Mutations in a minibinder for ribonuclease VapC

The target is ribonuclease VapC from Methylocystis heyeri.

Target sequence: MLTPFVVDASFAASWFLPDEANPATTALGRQAAREPPLMPSLFLHEMRSLFVMAARRGRGSKDDMLQQLDVVEKLYGKHAGSGDGLAIARLAFKHNLTSYDATYLALALDHEAPLATLDKALAAAAKAEGVTVLGPLGAS

Starting binder: SEAIDIIEDFLEKSKGISKEEFKRRIKETFDYLKEEGLFEDEDEEYLLKLLVRVYYNARLAAQ

Predicted complex (target, then binder):
């Protein structure tokens, strides 16, 4: 039985964007196709922005980016919620994180779940809180 | 499910074909699966689209 993990937009981008492909995240992408990971509602907003901006900057065709966004919206439209705003703010202050990064960390703590991120600041904060970091930033 | 088996077999056998051929063949495979009612539900269709995208993106990184 696989434990669900929290995924952030930086990690998920490596699954979808050709210029962000990362072999170190592929196995977790395959796992996500079998057992959905956890993500907050913020994830959808970030992925929408990511795909729109990728198309505008020529990183992929509009049609391809819309197809990938359709996959994200269909699979992750029922996300794990928004989290507790005060807990998020306290984590952001404690670790000098944006509130966006702190949202992912708070979700991982609430679910006692590991966190998949390619954001170094978020990975460091997660380790400081005792949250297992998955992927290439998970090395001690 | 039978749809998962068909997609995984396709991904294994598609190593080494061109990007254009991969796109064409994967569309045909999804069209076949949909026409034959082989997806267990709509969620499975989209999970398999994710799986294909993960493989495709990993293949581009290897090139």

All structures here are predicted, and each verdict on binding is computed from them rather than measured.

Once Y55I is made, the predicted interaction with the target is strengthened, and this design becomes the incumbent. Tyrosine and isoleucine at this helix 3 position both rest against the target's Arg30, so the contacts do not explain the gain. A compact aliphatic group may simply fit the arginine's stem better.

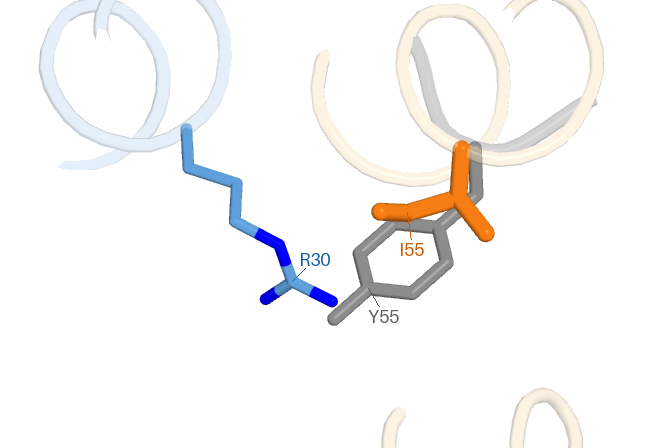
Y55I beside the target's Arg30, with the old side chain gray, the new one orange and target residues blue. Each close-up shows one of several predicted models, with close polar atoms joined by dashes; a bond that most other predictions lack is treated as absent in the text.

Per the model, binding after Y46Q+L51F falls far below the incumbent's. The binder's Tyr46 hydrogen-bonds to the target's Asp70 and lies against Val71, Lys74 and Leu75, while glutamine keeps only the last two. Position 51 touches target Ala33 either way. The lost ring is the likelier cause, though neither mutation is tested alone.

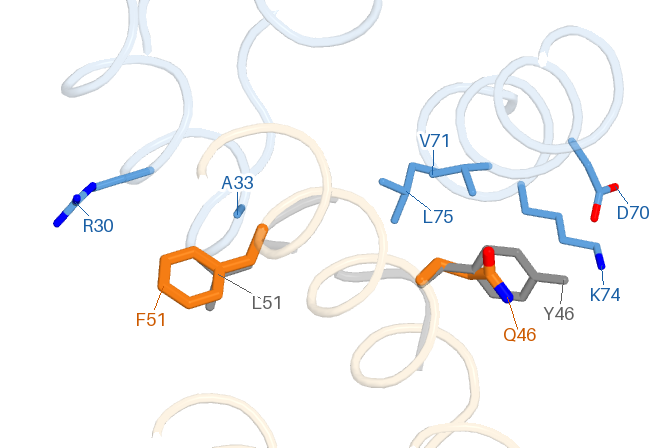
Y46Q+L51F with target Arg30, Ala33, Asp70, Val71, Lys74 and Leu75.

Computed scoring places I4W+L11I+D43R above the incumbent, and all three mutations are kept. Trp4 covers the target's Ala33 and Arg34 from helix 1, where isoleucine made no lasting contact, and the binder's Glu8 gains a salt bridge to target Arg30. The binder's Ile11 and Arg43 only graze the surface. Recruiting helix 1 plausibly helps, but the credit belongs to the set.

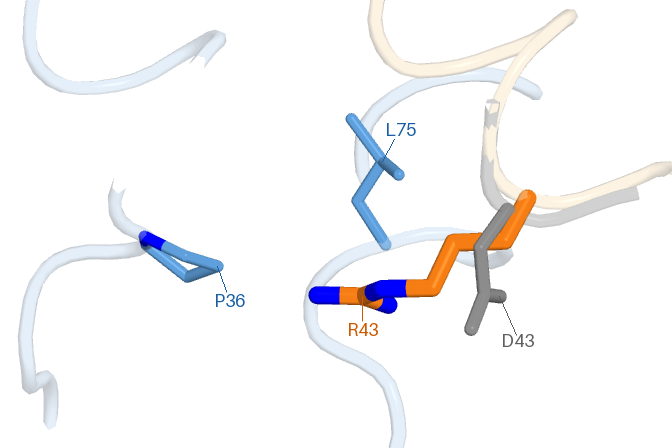
D43R near the target's Pro36 and Leu75.

With L51W, the predicted interaction is undermined. The indole reaches the target's Thr26 and Gly29 as well as Arg30, but the binder's Glu8, Lys49 and Ile55 lose contacts with target Arg34, Val71 and Arg30 respectively. The larger side chain seems to displace its neighbors.

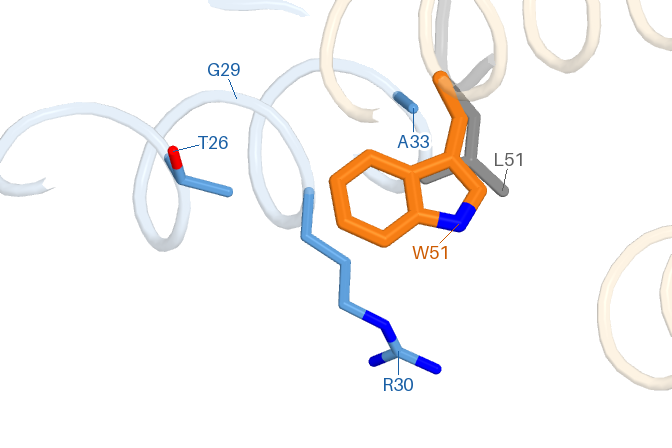
L51W with target Thr26, Gly29, Arg30 and Ala33.

Modelled binding after A61Y hardly moves, and the incumbent stays. Near the binder's C-terminus, tyrosine keeps alanine's contact with the target's Ala21 and adds Pro23, while binder Asn57 lets go of Ala21. This edge appears to have room for a ring without rewarding it.

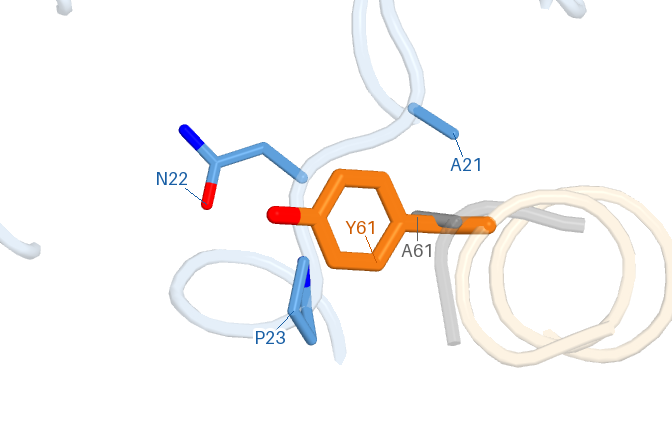
A61Y with target Ala21, Asn22 and Pro23.

W4Y+R53K+L60Y ranks below the incumbent in the prediction. The binder's Arg53 forms a salt bridge with target Asp64 and a hydrogen bond to the Phe16 backbone, and lysine makes neither despite its charge. Tyr4 trades packing on target Ala33 for a backbone hydrogen bond, and Tyr60 loses leucine's contact with target Pro18. Any of these could contribute.

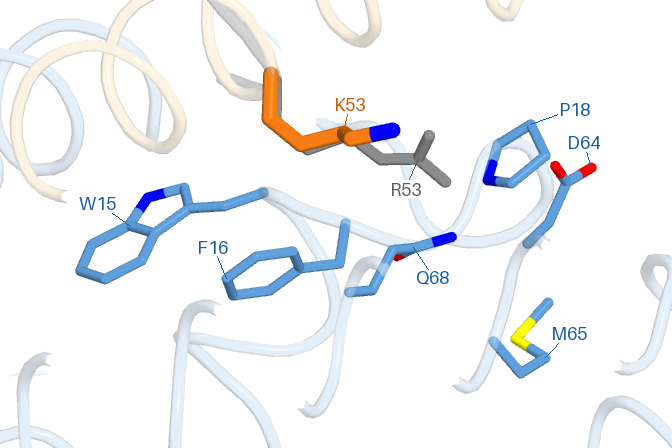
R53K with target Phe16, Asp64 and Gln68.

Once E8N+L50M+A61P is made, the expected interaction weakens. Neutral Asn8 gives up the salt bridges to the target's Arg30 and Arg34, and Pro61, a poor helix former, leaves target Ala21. Met50 extends leucine's hydrophobic contacts to target Trp15 and Tyr76, but the set still loses.

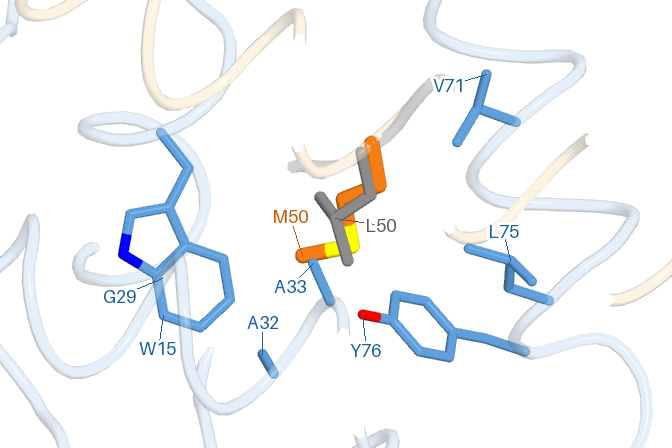
L50M with target Trp15, Ala32, Ala33, Leu75 and Tyr76.

Per the model, L47A+R53E moves binding downward. Ala47 is too short to do more than brush the target's Ala33 and Leu75. Glu53 hydrogen-bonds to target Gln68 but loses arginine's links to Phe16's backbone and Asp64, and brings a like charge toward that aspartate.

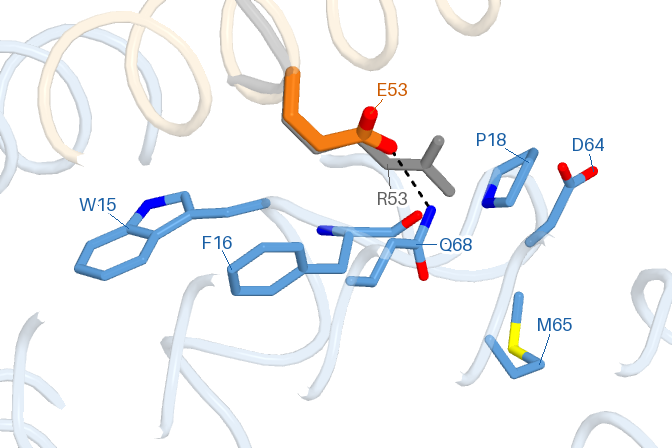
R53E with target Phe16, Asp64 and Gln68.

The next step, R53F, is also computed to fall below the incumbent. The ring keeps contact with the target's Phe16 and Gln68 and adds Gln67 and Val71, but offers no hydrogen bond or salt bridge. This isolated mutation suggests that arginine's polar links are worth more than extra packing, consistent with the lysine and glutamate variants.

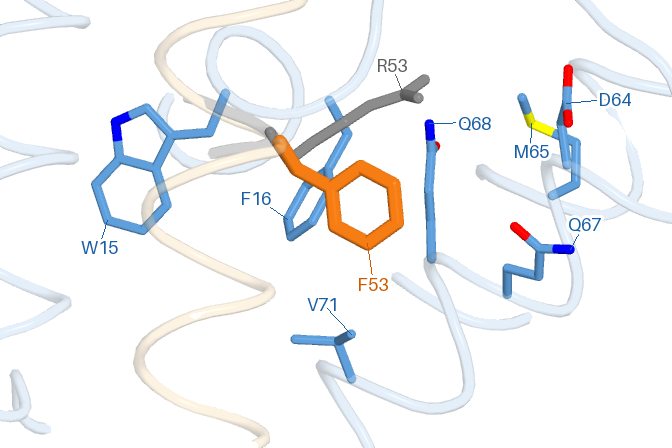
R53F with target Phe16, Asp64, Gln67, Gln68 and Val71.

With W4F+I11L+R43D, the predicted interaction is weaker. The binder's positions 11 and 43, both marginal contacts, return to their starting residues, and Phe4 touches the target's Arg34 but not Ala33. Tryptophan's larger ring may be needed to span both, although the reversions could also matter.

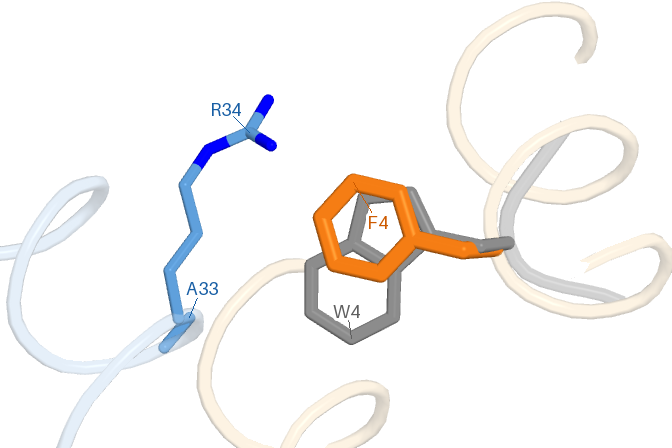
W4F with target Ala33 and Arg34.

Modelled binding after E42D+V54R drops steeply, and the binder can no longer be placed reliably on the target. The binder's Glu42 only skims target Lys74, whereas its Val54 nestles against Trp15, Thr26 and Gly29. A long, charged residue in that snug site is the probable cause, though there are no dependable new contacts to confirm it.

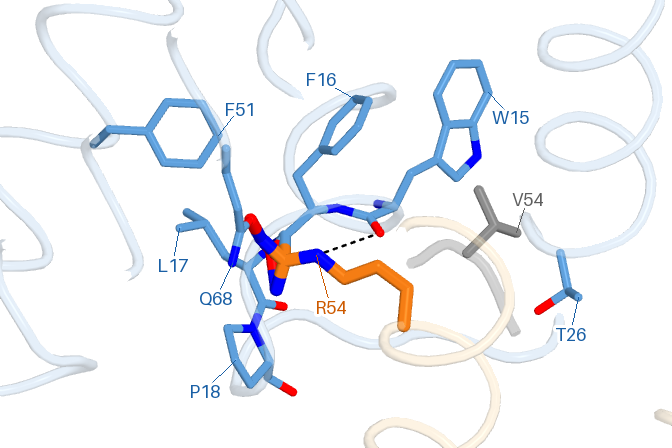
V54R with target Trp15, Phe16 and Thr26.

Computed scoring puts L50I far below the incumbent. Leucine sits among the target's Phe16, Ala32, Ala33 and Leu75. Isoleucine exchanges Ala32 for Val71 and Tyr76, and the binder's Tyr46 stops packing against target Asp70. The two residues are isomers, so shape is the likely issue: branching next to the backbone may seat the helix poorly.

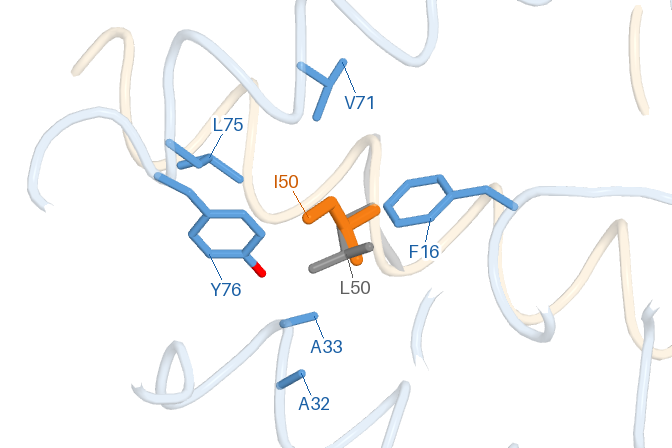
L50I with target Phe16, Ala32, Ala33, Val71, Leu75 and Tyr76.

Once E42P is made, the predicted interaction is essentially preserved, and the incumbent stays. Proline gives up only a faint contact with the target's Lys74, while the binder's Arg43 gains a hydrogen bond to the Leu75 backbone and its Tyr46 loses packing on Asp70. Helices often tolerate proline near their start, as helix 3 seems to here.

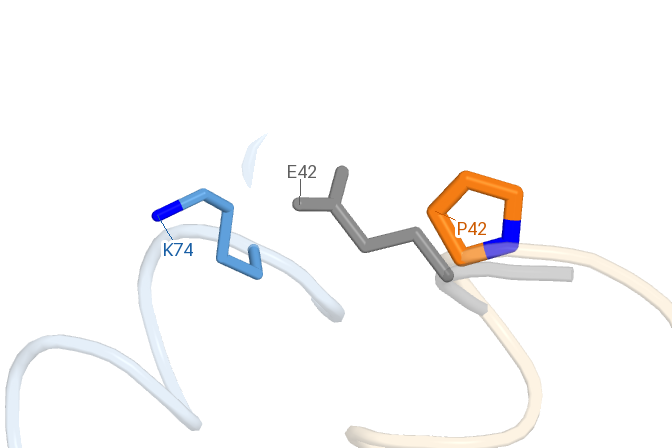
E42P near the target's Lys74.

Per the model, binding after E8D+I55F+A58L declines. The shorter Asp8 pairs with the target's Arg34 but not Arg30, and Phe55 also loses hold of Arg30. Leu58 touches target Pro23 where alanine touched Thr26. The loosened grip on Arg30 is a plausible explanation.

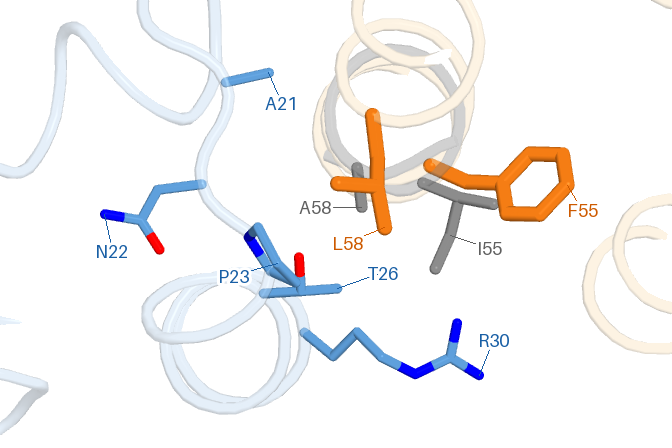
I55F+A58L with target Pro23, Thr26 and Arg30.

I11V+E42K+Y46F ranks far below the incumbent in the prediction. Val11 and Lys42 shed only slight contacts. Without a hydroxyl, Phe46 cannot make tyrosine's hydrogen bonds to the target's Asp70 and Lys74, and it also leaves Leu75, while binder residues 47, 49 and 50 lose packing. Together with the glutamine variant, this hints that both ring and hydroxyl matter.

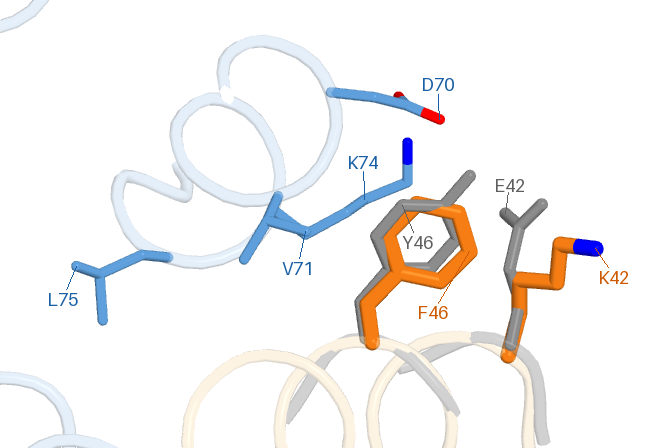
E42K+Y46F with target Asp70, Val71, Lys74 and Leu75.

With L47Q+A61V, the predicted interaction is strengthened, giving a new incumbent. Gln47 loses leucine's contact with the target's Leu75 but stays on Ala33 and hydrogen-bonds to the backbone of Ala33 and Arg34, at the end of a target helix where carbonyls often lack partners. Val61 adds target Pro23 to Ala21. Tyrosine did that too without benefit, which points toward Gln47 without isolating it.

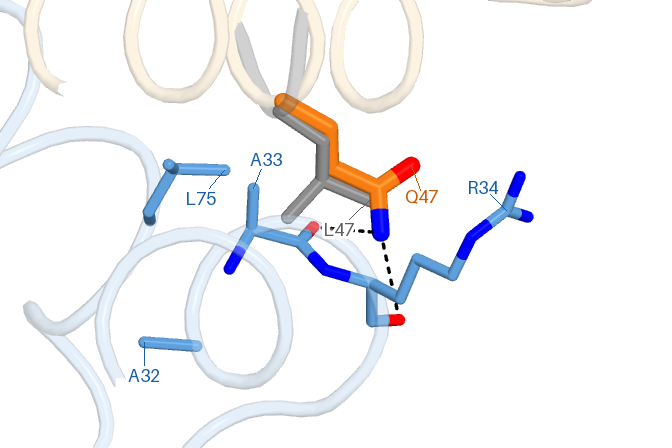
L47Q with target Ala33, Arg34 and Leu75.

Modelled binding after W4E moves downward. Glutamate forms a salt bridge with the target's Arg34 but forfeits the indole's packing on Ala33 and Arg34, and binder Arg43 loses its hydrogen bond to the target backbone. A broad ring apparently serves this patch better than a complementary charge.

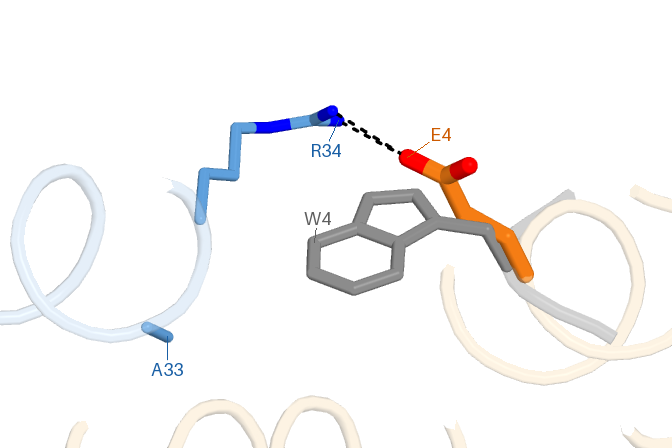
W4E with target Ala33 and Arg34.

Computed scoring places I11P+L50V+L51A far below the incumbent. Val50, branched like the earlier isoleucine, loses the target's Tyr76. Ala51 leaves target Arg30, as do the binder's Glu8 and Ile55, and Pro11 may distort helix 1. The cost cannot be divided among the three mutations.

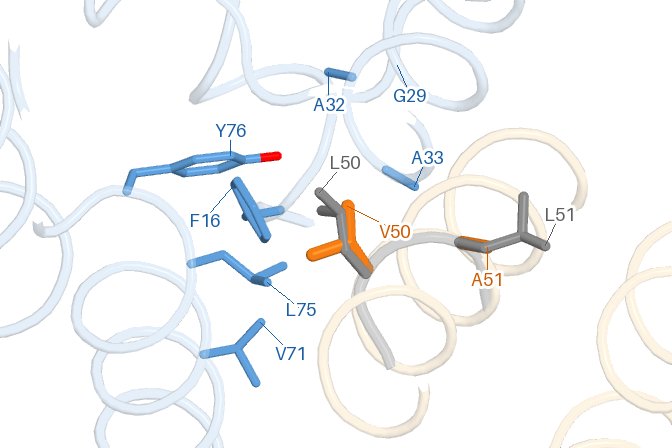
L50V+L51A with target Phe16, Ala33, Leu75 and Tyr76.

Once N57L is made, the predicted interaction is about the same, so the incumbent is retained. Asparagine hydrogen-bonds to the backbone of the target's Ser14 and Leu17. Leucine instead extends the packing from Trp15 and Phe16 to Leu17, Pro18 and Ala21, which seems to compensate.

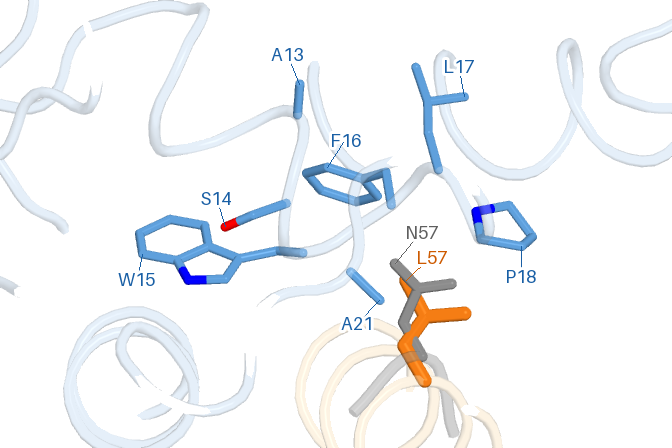
N57L with target Ser14, Trp15, Phe16, Leu17, Pro18 and Ala21.

The best design overall carries I4W+L11I+D43R+L47Q+Y55I+A61V. It has a confidently modelled interface and is predicted to bind far better than the starting binder.

Final binder: SEAWDIIEDFIEKSKGISKEEFKRRIKETFDYLKEEGLFEDEREEYQLKLLVRVIYNARLVAQ

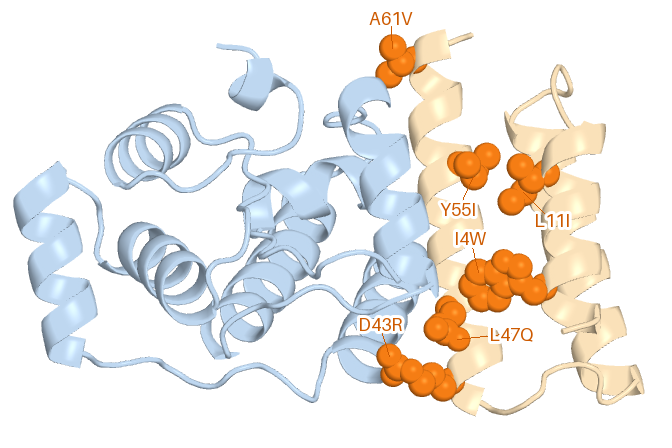
The final complex, with the target pale blue, the binder pale orange and side chains that differ from the start as orange spheres.

The predictions favor a binder whose helix 3 carries the interface. At its center they favor Leu50 against the target's Phe16, Ala33 and Leu75, and a small hydrophobic residue such as Val54 against Trp15, Thr26 and Gly29. On the acidic side, they favor binder Tyr46 bonding to target Asp70, and binder Arg53 linking target Asp64 with the Phe16 backbone.

Around the target's Arg30, Ala33 and Arg34, the models prefer the binder's aliphatic Leu51 and Ile55, with Trp4 supplying a broad ring from helix 1. Binder Glu8, which reaches both arginines, and Gln47, which bonds to the backbone, also look useful, though neither is tested alone. Binder positions 42, 57 and 61 tolerate some variation.

The predictions argue against beta branching at binder position 50, extra bulk at 51, and replacing Trp4 or Arg53. Evidence from combined mutations also warns against replacing Tyr46 or putting a long, charged residue at 54. Touching more of the target is not in itself enough to improve predicted binding.